# Side-chain swaps in a minibinder against a DinB-like protein

The target is a DinB-like domain-containing protein from Ktedonobacterales.

Target sequence: MTEQKSKVELLEMRRGLYTYFDALIAGLSEQQIQMPGVNGDWSVKDHIAHLTFWERLNLLEILKAIEQGTSWTDPGLESTEEVRDKTNQQVYLQNKDRSLADVLSEFQATHQQVMEYLEKLSEEELKTPYAWLGGYTIITWLSEPNGHYQEHEQYIRDWLAR

Starting binder sequence: GSSMSSPEAREELKKFLKEAKKALKNGEPLFKFYKLGFDFIYEFLENEEISLKLFEIIVKMVYEDFDGAIEVIEELLKSL

The predicted pose of the binder on its target:
Amino acid sequence: MTEQKSKVELLEMRRGLYTYFDALIAGLSEQQIQMPGVNGDWSVKDHIAHLTFWERLNLLEILKAIEQGTSWTDPGLESTEEVRDKTNQQVYLQNKDRSLADVLSEFQATHQQVMEYLEKLSEEELKTPYAWLGGYTIITWLSEPNGHYQEHEQYIRDWLAR
Amino acid sequence: GSSMSSPEAREELKKFLKEAKKALKNGEPLFKFYKLGFDFIYEFLENEEISLKLFEIIVKMVYEDFDGAIEVIEELLKSL
């Protein structure tokens, strides 16, 4: 329980998360996915677009930076409630009229891209602490209990149970 | 008194937008532009005409809609 995760364990954990969430979505009808009211005005589709945006910004871009030998800077989009809310509103507005097929395709493509980068990076690169990532390694960045996917899963499951 | 839209702040924003547009057109790495873009969002937060366009630009960049981001950059540059 206190052992540092290996690359293999990290890949299994992240792949499991993506597989689990994809299965949750696949169990819903197209009508259910597009029905508003899951969380305020949001549908499941809107939650998927939201997860896609943050996964790209806060993980995929980090992995690209490591692979290219550059850096990433935490944008601070959650530093104030107002900035976070405006960002999330823009993500919602820019995606609300896109087709379900496009939104789902981007979600799945983002997961595939993350897994490809994680596979490409060496054990050493995944275990390197980066100053621009608050001293975190990728292993610790992804190993922290973090409920972003779990939070949005919970909104969806609570809505389905009504 | 302080000013959200000082001439100096607007000139720095113009420089950032021109550099971002060049990077987008050339397919250059975008990592530094996300943080700098959000810093300008904070600086201009009370000026919704500017800040909402900055949010739109950043969101389009994250989704790799580079042509759309360039279009909004050009619109914002014309208004500054």

All structures and effects on binding described here are computed predictions, with no experimental measurements behind them.

## Binder positions facing target V83 and Q90

The first design swaps Y to F at position 42 and E to D at position 56 of the binder. Loop residue Y42 rests against target V83, while E56, in helix 3, only grazes target Q90 and Q94. The ranking is essentially unchanged, so the starting sequence remains the working design, the best so far and the basis for further swaps. F42 keeps the contact with target V83 and adds T80, and D56 meets target Q90 and hydrogen-bonds to Q94. Both swaps preserve much of the original chemistry, which may explain why the pair is tolerated.

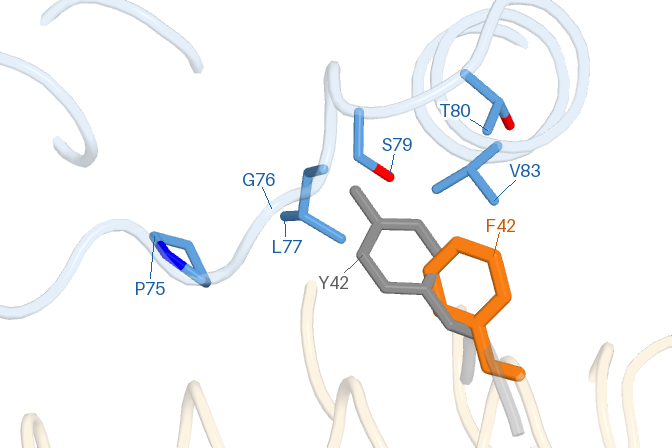
Y to F at binder position 42, with the old side chain in gray, the new one in orange, and target residues including G76, T80 and V83 in blue. In every panel, a dashed line is a polar contact in that particular model; the text goes by what most predictions agree on, which may be fewer bonds.

Next come F to M at position 55 and V to Y at position 62. Binder F55 lies across target V83, K86, T87 and Q90, and V62 sits against target F53 and L57, with a backbone hydrogen bond to R56. The modelled interface deteriorates. The binder shifts, leaving M55 against target W54 and T87, while Y62 contacts target F53, R56 and L57 and hydrogen-bonds to E106. Losing a broad ring at one site and adding bulk at the other could each disturb the fit.

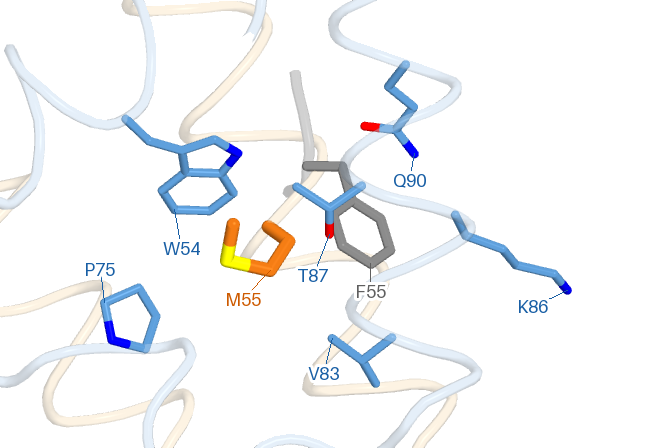
F to M at binder position 55, with target W54, V83, K86, T87 and Q90.

## The end of helix 3 and target F53

V to G at position 59 is paired with Y to F at position 63. Binder V59 nestles among target F53, V91 and Q94. Y63 touches target F53 and E106 and hydrogen-bonds to N95 and the backbone of A49. This design ranks far lower, and the binder cannot be placed reliably. Glycine removes a nonpolar side chain and tends to destabilize helices, while phenylalanine lacks tyrosine's hydroxyl. This pairing cannot show which matters more.

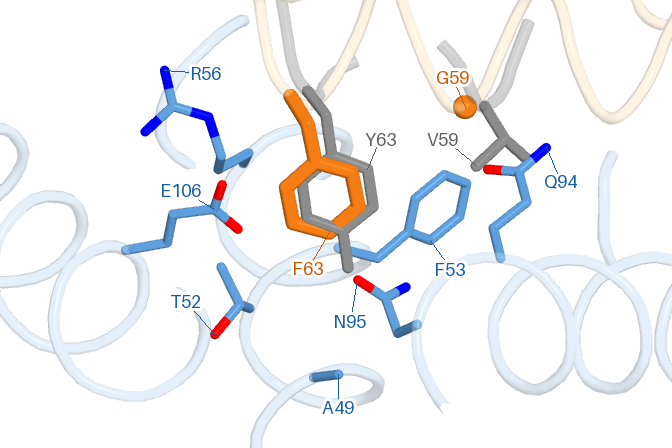
Y to F at binder position 63 and V to G at position 59, with target A49, F53, Q94 and N95.

A single swap, V to E at position 62, replaces the valine that meets target F53 and L57. The modelled interface deteriorates sharply, leaving no dependable binding arrangement. Target R56 offers a positive charge nearby, but covering a carboxylate with nonpolar side chains probably costs more than that attraction can repay.

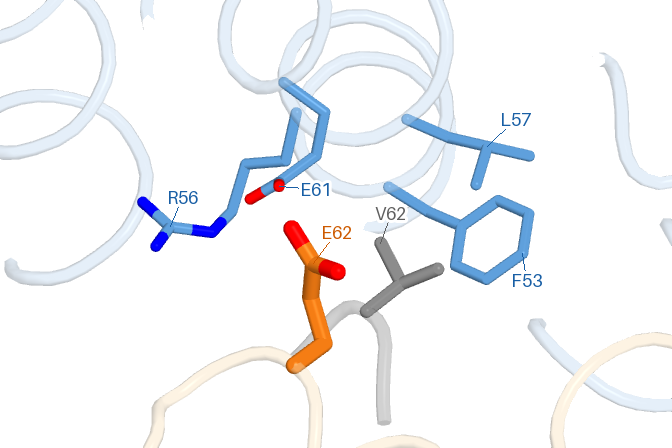
V to E at binder position 62, with target F53, R56, L57 and E61.

The following design combines E to T at position 56 with Y to N at position 63. Binder E56 skims target Q90 and Q94, whereas Y63 lies against target F53 and hydrogen-bonds to A49 and N95. The pair ranks much lower. T56 remains at the fringe, and N63 hardly reaches target F53, N95 or E106. Asparagine seems too short to fill the ring's space, although threonine, which suits helices less well than glutamate, may contribute.

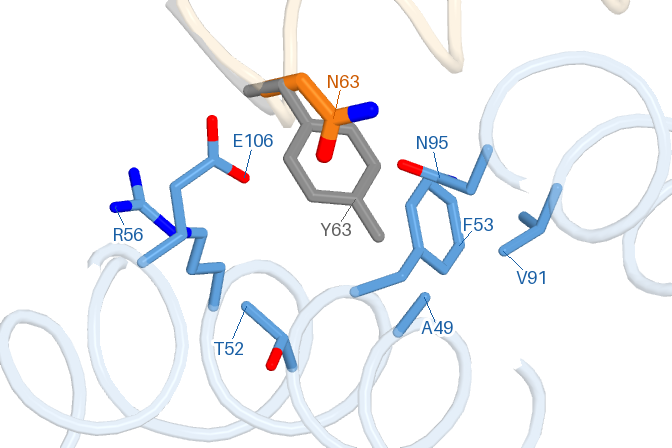
Y to N at binder position 63, with target A49, F53, N95 and E106.

Y to H at position 34 accompanies V to A at position 59. Y34, in binder helix 2, covers target L57 and E61, and V59 contacts target F53, V91 and Q94. A large drop in rank follows. The binder moves, H34 meets target T73 instead, and A59 only brushes target F53 and Q94. Both replacements offer less nonpolar surface, which plausibly loosens the fit.

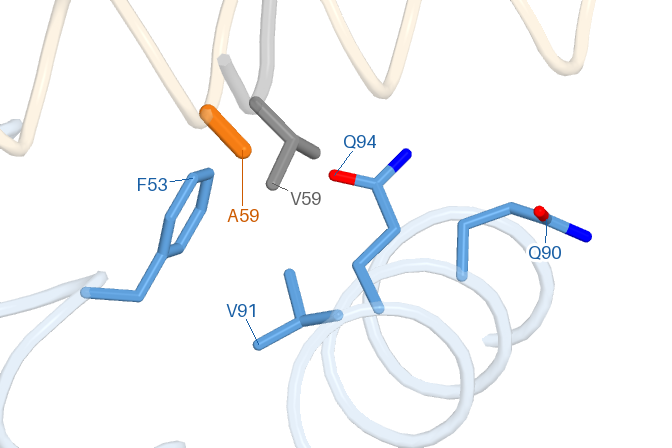
V to A at binder position 59, with target F53, Q90, V91 and Q94.

## Along helix 3 and its neighbouring loops

Adjacent residues change in the next design: F to S at position 55 and E to Y at position 56. Binder F55 spans target V83, K86, T87 and Q90, while E56 makes only glancing contact with target Q90 and Q94. The design falls far below the working design, and its position on the target is uncertain. Serine cannot cover the surface that a phenyl ring does, and tyrosine may be too bulky beside the target's glutamines.

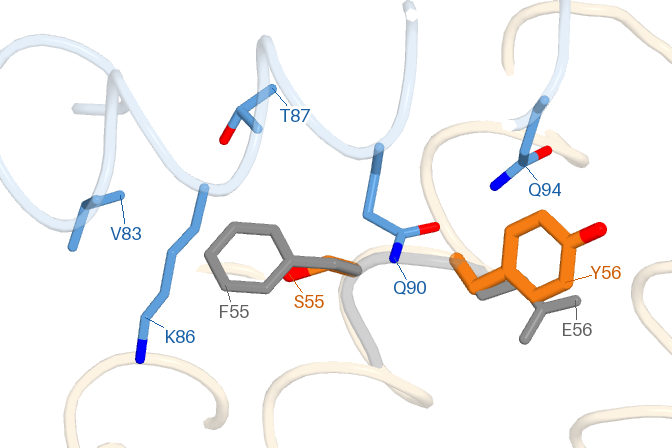
F to S at binder position 55 and E to Y at position 56, laid onto the working design's pose, with target V83, K86, T87, Q90 and Q94.

Another design swaps E to P at position 56 and E to M at position 64. Binder E56 lies near target Q90 and Q94. Loop residue E64 forms salt bridges with target R56 and K64, though it is also close to the like charge of target E61. The modelled interface deteriorates greatly, and no trustworthy pose emerges. Proline would interrupt the backbone hydrogen bonding of helix 3, and methionine cannot form salt bridges, so either could be responsible.

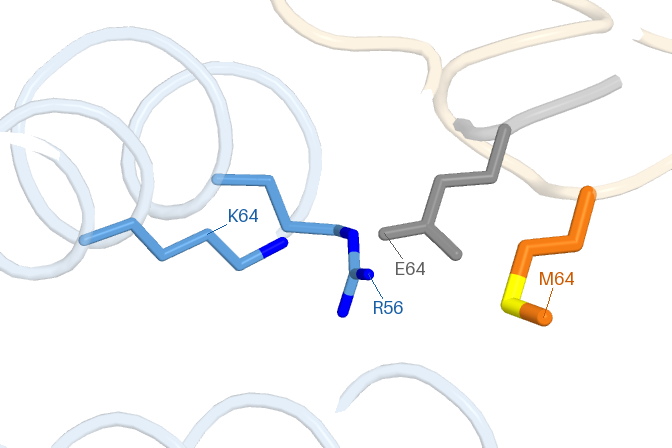
E to M at binder position 64, with target R56 and K64.

E to F at position 48 is tested with E to K at position 56. Binder E48 forms a salt bridge with target K86, and E56 is marginally in contact with target Q90 and Q94. The result ranks lower. F48 finds no consistent partner, while K56 leans on target Q90 and binder F38 gains a contact with target T87. The lost salt bridge is a plausible cause, but the charge reversal at position 56 is not tested separately.

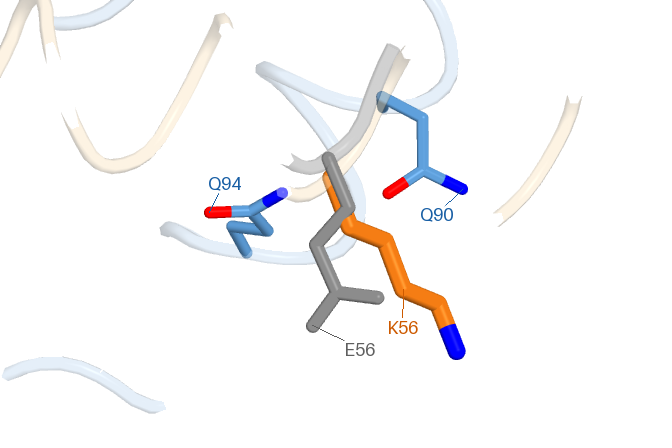
E to K at binder position 56, with target Q90 and Q94.

The next pair is K to F at position 60 and Y to D at position 63. Binder K60 just reaches target Q94, and Y63 sits against target F53 and E106, hydrogen-bonded to A49 and N95. This combination ranks far lower and yields no credible placement. Aspartate removes the ring and would bring negative charge toward target E106, a likely penalty whatever F60 adds.

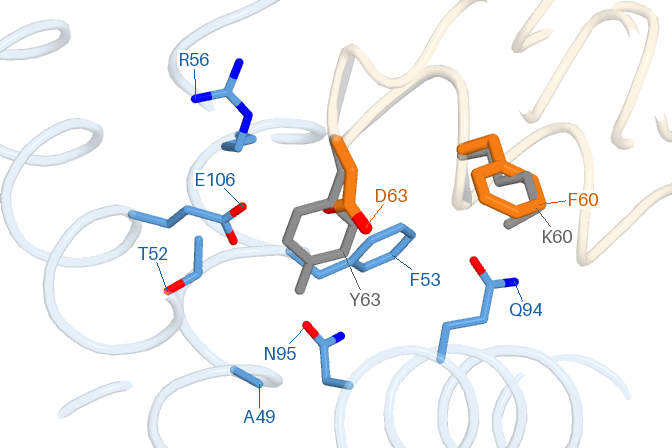
Y to D at binder position 63 and K to F at position 60, laid onto the working design's pose, with target F53, Q94, N95 and E106.

P to V at position 29 is combined with V to E at position 62. Binder P29, in a loop, has a faint contact with target Q68, while V62 rests on target F53 and L57. The modelled interface deteriorates severely, with the pose unresolved. Glutamate at position 62 does the same alone, so the design shows little about position 29 beyond a failure to compensate.

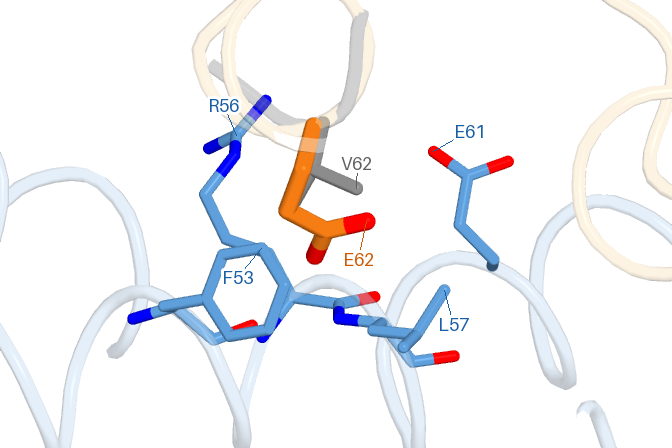
V to E at binder position 62, laid onto the working design's pose, with target F53, R56, L57 and E61.

## The middle of helix 3 and target Q90 and Q94

E to A at position 56 comes with V to L at position 59. Binder E56 borders target Q90 and Q94, and V59 fits among target F53, V91 and Q94. The design ranks much lower. L59 keeps valine's partners, A56 scarcely reaches target Q94, and binder Y63 picks up target R98. Farther away, binder F55 loses target V83 and K86, and binder L45 loses target E82. The longer leucine may lever the helix away, although the alanine could share responsibility.

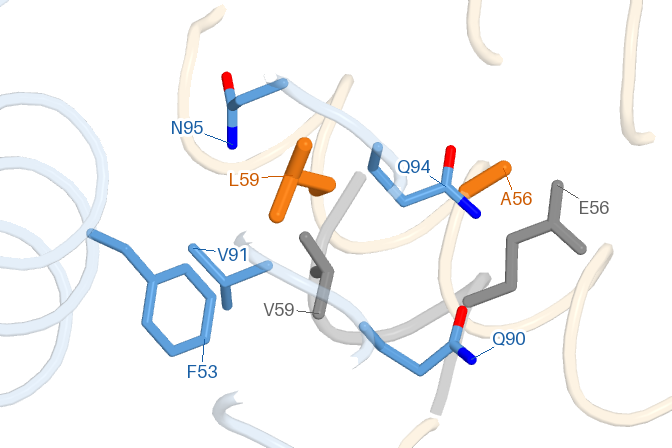
V to L at binder position 59 and E to A at position 56, with target F53, Q90, V91 and Q94.

The next swaps are F to Y at position 55 and E to I at position 56. Binder F55 covers target V83, K86, T87 and Q90, with E56 loosely beside target Q90 and Q94. Together they bring a steep fall in rank. Y55 retains target K86, T87 and Q90 but loses V83, I56 contacts target Q94, and binder L45 parts from target E82. A hydroxyl may fit poorly near the nonpolar valine, and isoleucine offers the glutamines no polar side-chain partner.

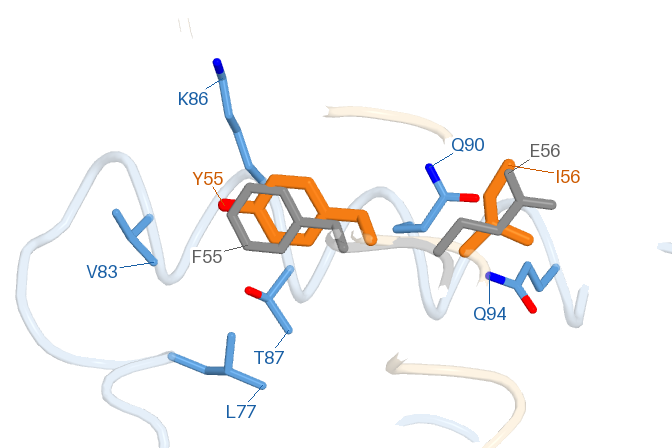
F to Y at binder position 55 and E to I at position 56, with target V83, K86, T87, Q90 and Q94.

E to W at position 56 is tested alone, replacing the glutamate that lightly touches target Q90 and Q94. The modelled interface deteriorates markedly, and the prediction settles on no reliable pose. Sparse contact therefore does not make a position free to vary. The large indole ring may simply have no room beside these glutamines.

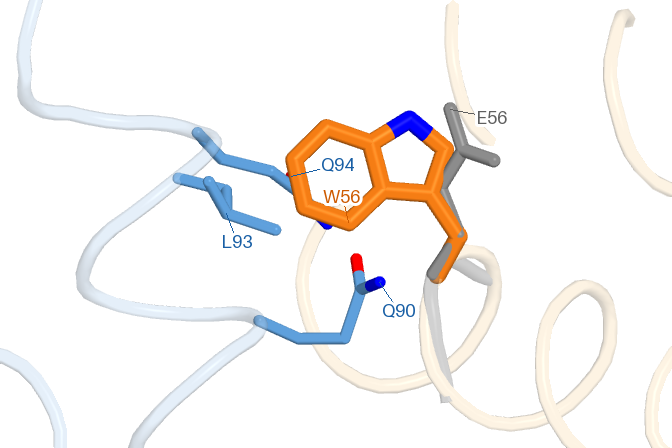
E to W at binder position 56, laid onto the working design's pose, with target Q90, L93 and Q94.

## Helix 3 from position 52 to position 63

V to D at position 62 again replaces the valine against target F53 and L57. This design ranks far lower, with no convincing placement of the binder. The shorter acid fares as poorly as glutamate, supporting the inference that this patch disfavors a buried negative charge.

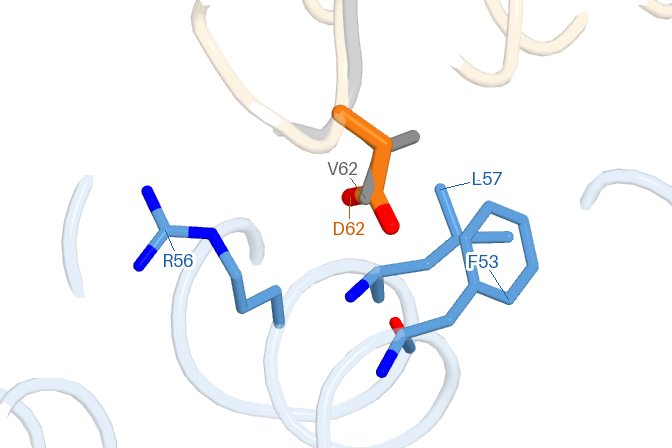
V to D at binder position 62, laid onto the working design's pose, with target F53, R56 and L57.

The swap of L to N at position 52 changes a residue that only grazes target Q90. The modelled interface improves, and this sequence becomes the working design. N52 remains just as peripheral, while binder E64 adds close contact with target R56. That contact also appears in the first design without a gain, so the contacts do not explain the result. A polar side chain may suit this edge better than leucine.

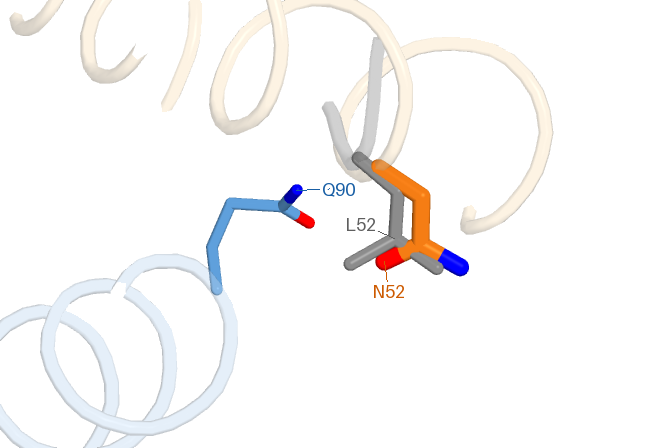
L to N at binder position 52, with target Q90.

With N52 in place, E to Q at position 56 alters a residue that now has a backbone hydrogen bond with target Q94. The ranking holds about level, and the swap is not kept. Q56 preserves that bond and rests against target Q90, while binder F38 loses contact with target L77. Negative charge appears dispensable here when size and polarity are retained.

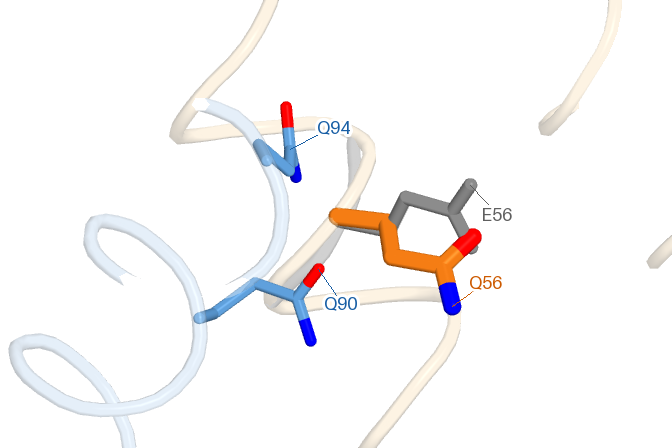
E to Q at binder position 56, with target Q90 and Q94.

Y to F at position 63 is then paired with L to I at position 77. Binder Y63 contacts target F53 and E106 and hydrogen-bonds to A49 and N95, while binder L77, in helix 4, has no lasting contact with the target. The design ranks higher, and both swaps are carried forward. F63 gives up the hydrogen bonds and lies among target T52, F53, V91 and N95. I77 stays off the interface, and binder F38 loses target L77. Nonpolar packing may outweigh the lost hydroxyl, but an indirect effect of I77 cannot be excluded. The gain also points to glycine as the likelier problem in the earlier design with G59 and F63.

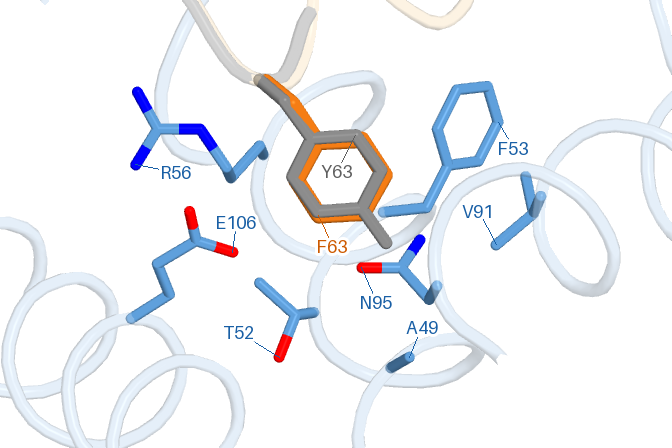
Y to F at binder position 63, with target T52, F53, V91 and N95.

## What the predictions favor

The best design overall carries N52, F63 and I77. It ranks far higher than the start, and its interface is predicted with confidence.

Final binder sequence: GSSMSSPEAREELKKFLKEAKKALKNGEPLFKFYKLGFDFIYEFLENEEISNKLFEIIVKMVFEDFDGAIEVIEELIKSL

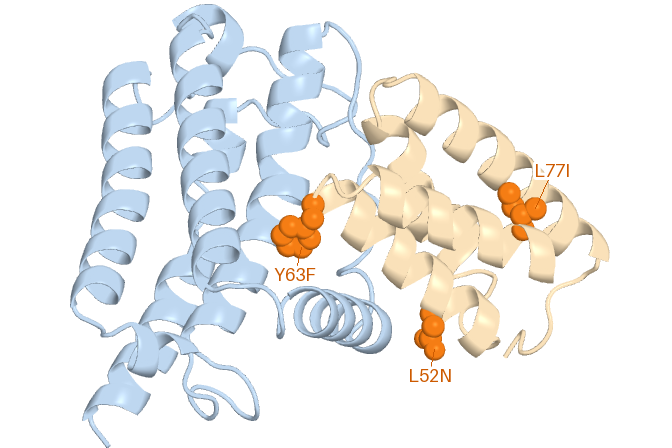
The whole final complex, with the target in pale blue, the binder in pale orange, and side chains that differ from the start as orange spheres.

The predictions favor a closely fitted nonpolar face on binder helix 3. V59 and V62 meet target F53, F63 lies between target F53 and V91, and F55 covers the stretch from target V83 to Q90. Valine is the best-supported choice at positions 59 and 62, phenylalanine at 55 and an aromatic ring at 63, though much of this evidence comes from paired swaps. Binder Y34, F38, I41, Y42 and L45 extend the nonpolar contact across target L57, P75 and V83.

At the edges, the predictions favor polar side chains: asparagine at binder position 52, glutamate or a similar residue at 56, and probably an acid at 64 to pair with target R56 and K64. The clearest things to avoid are an acid at position 62 and tryptophan at 56. Paired swaps also argue against shrinking or enlarging V59, replacing F55, placing a short polar residue at 63, or putting proline within helix 3.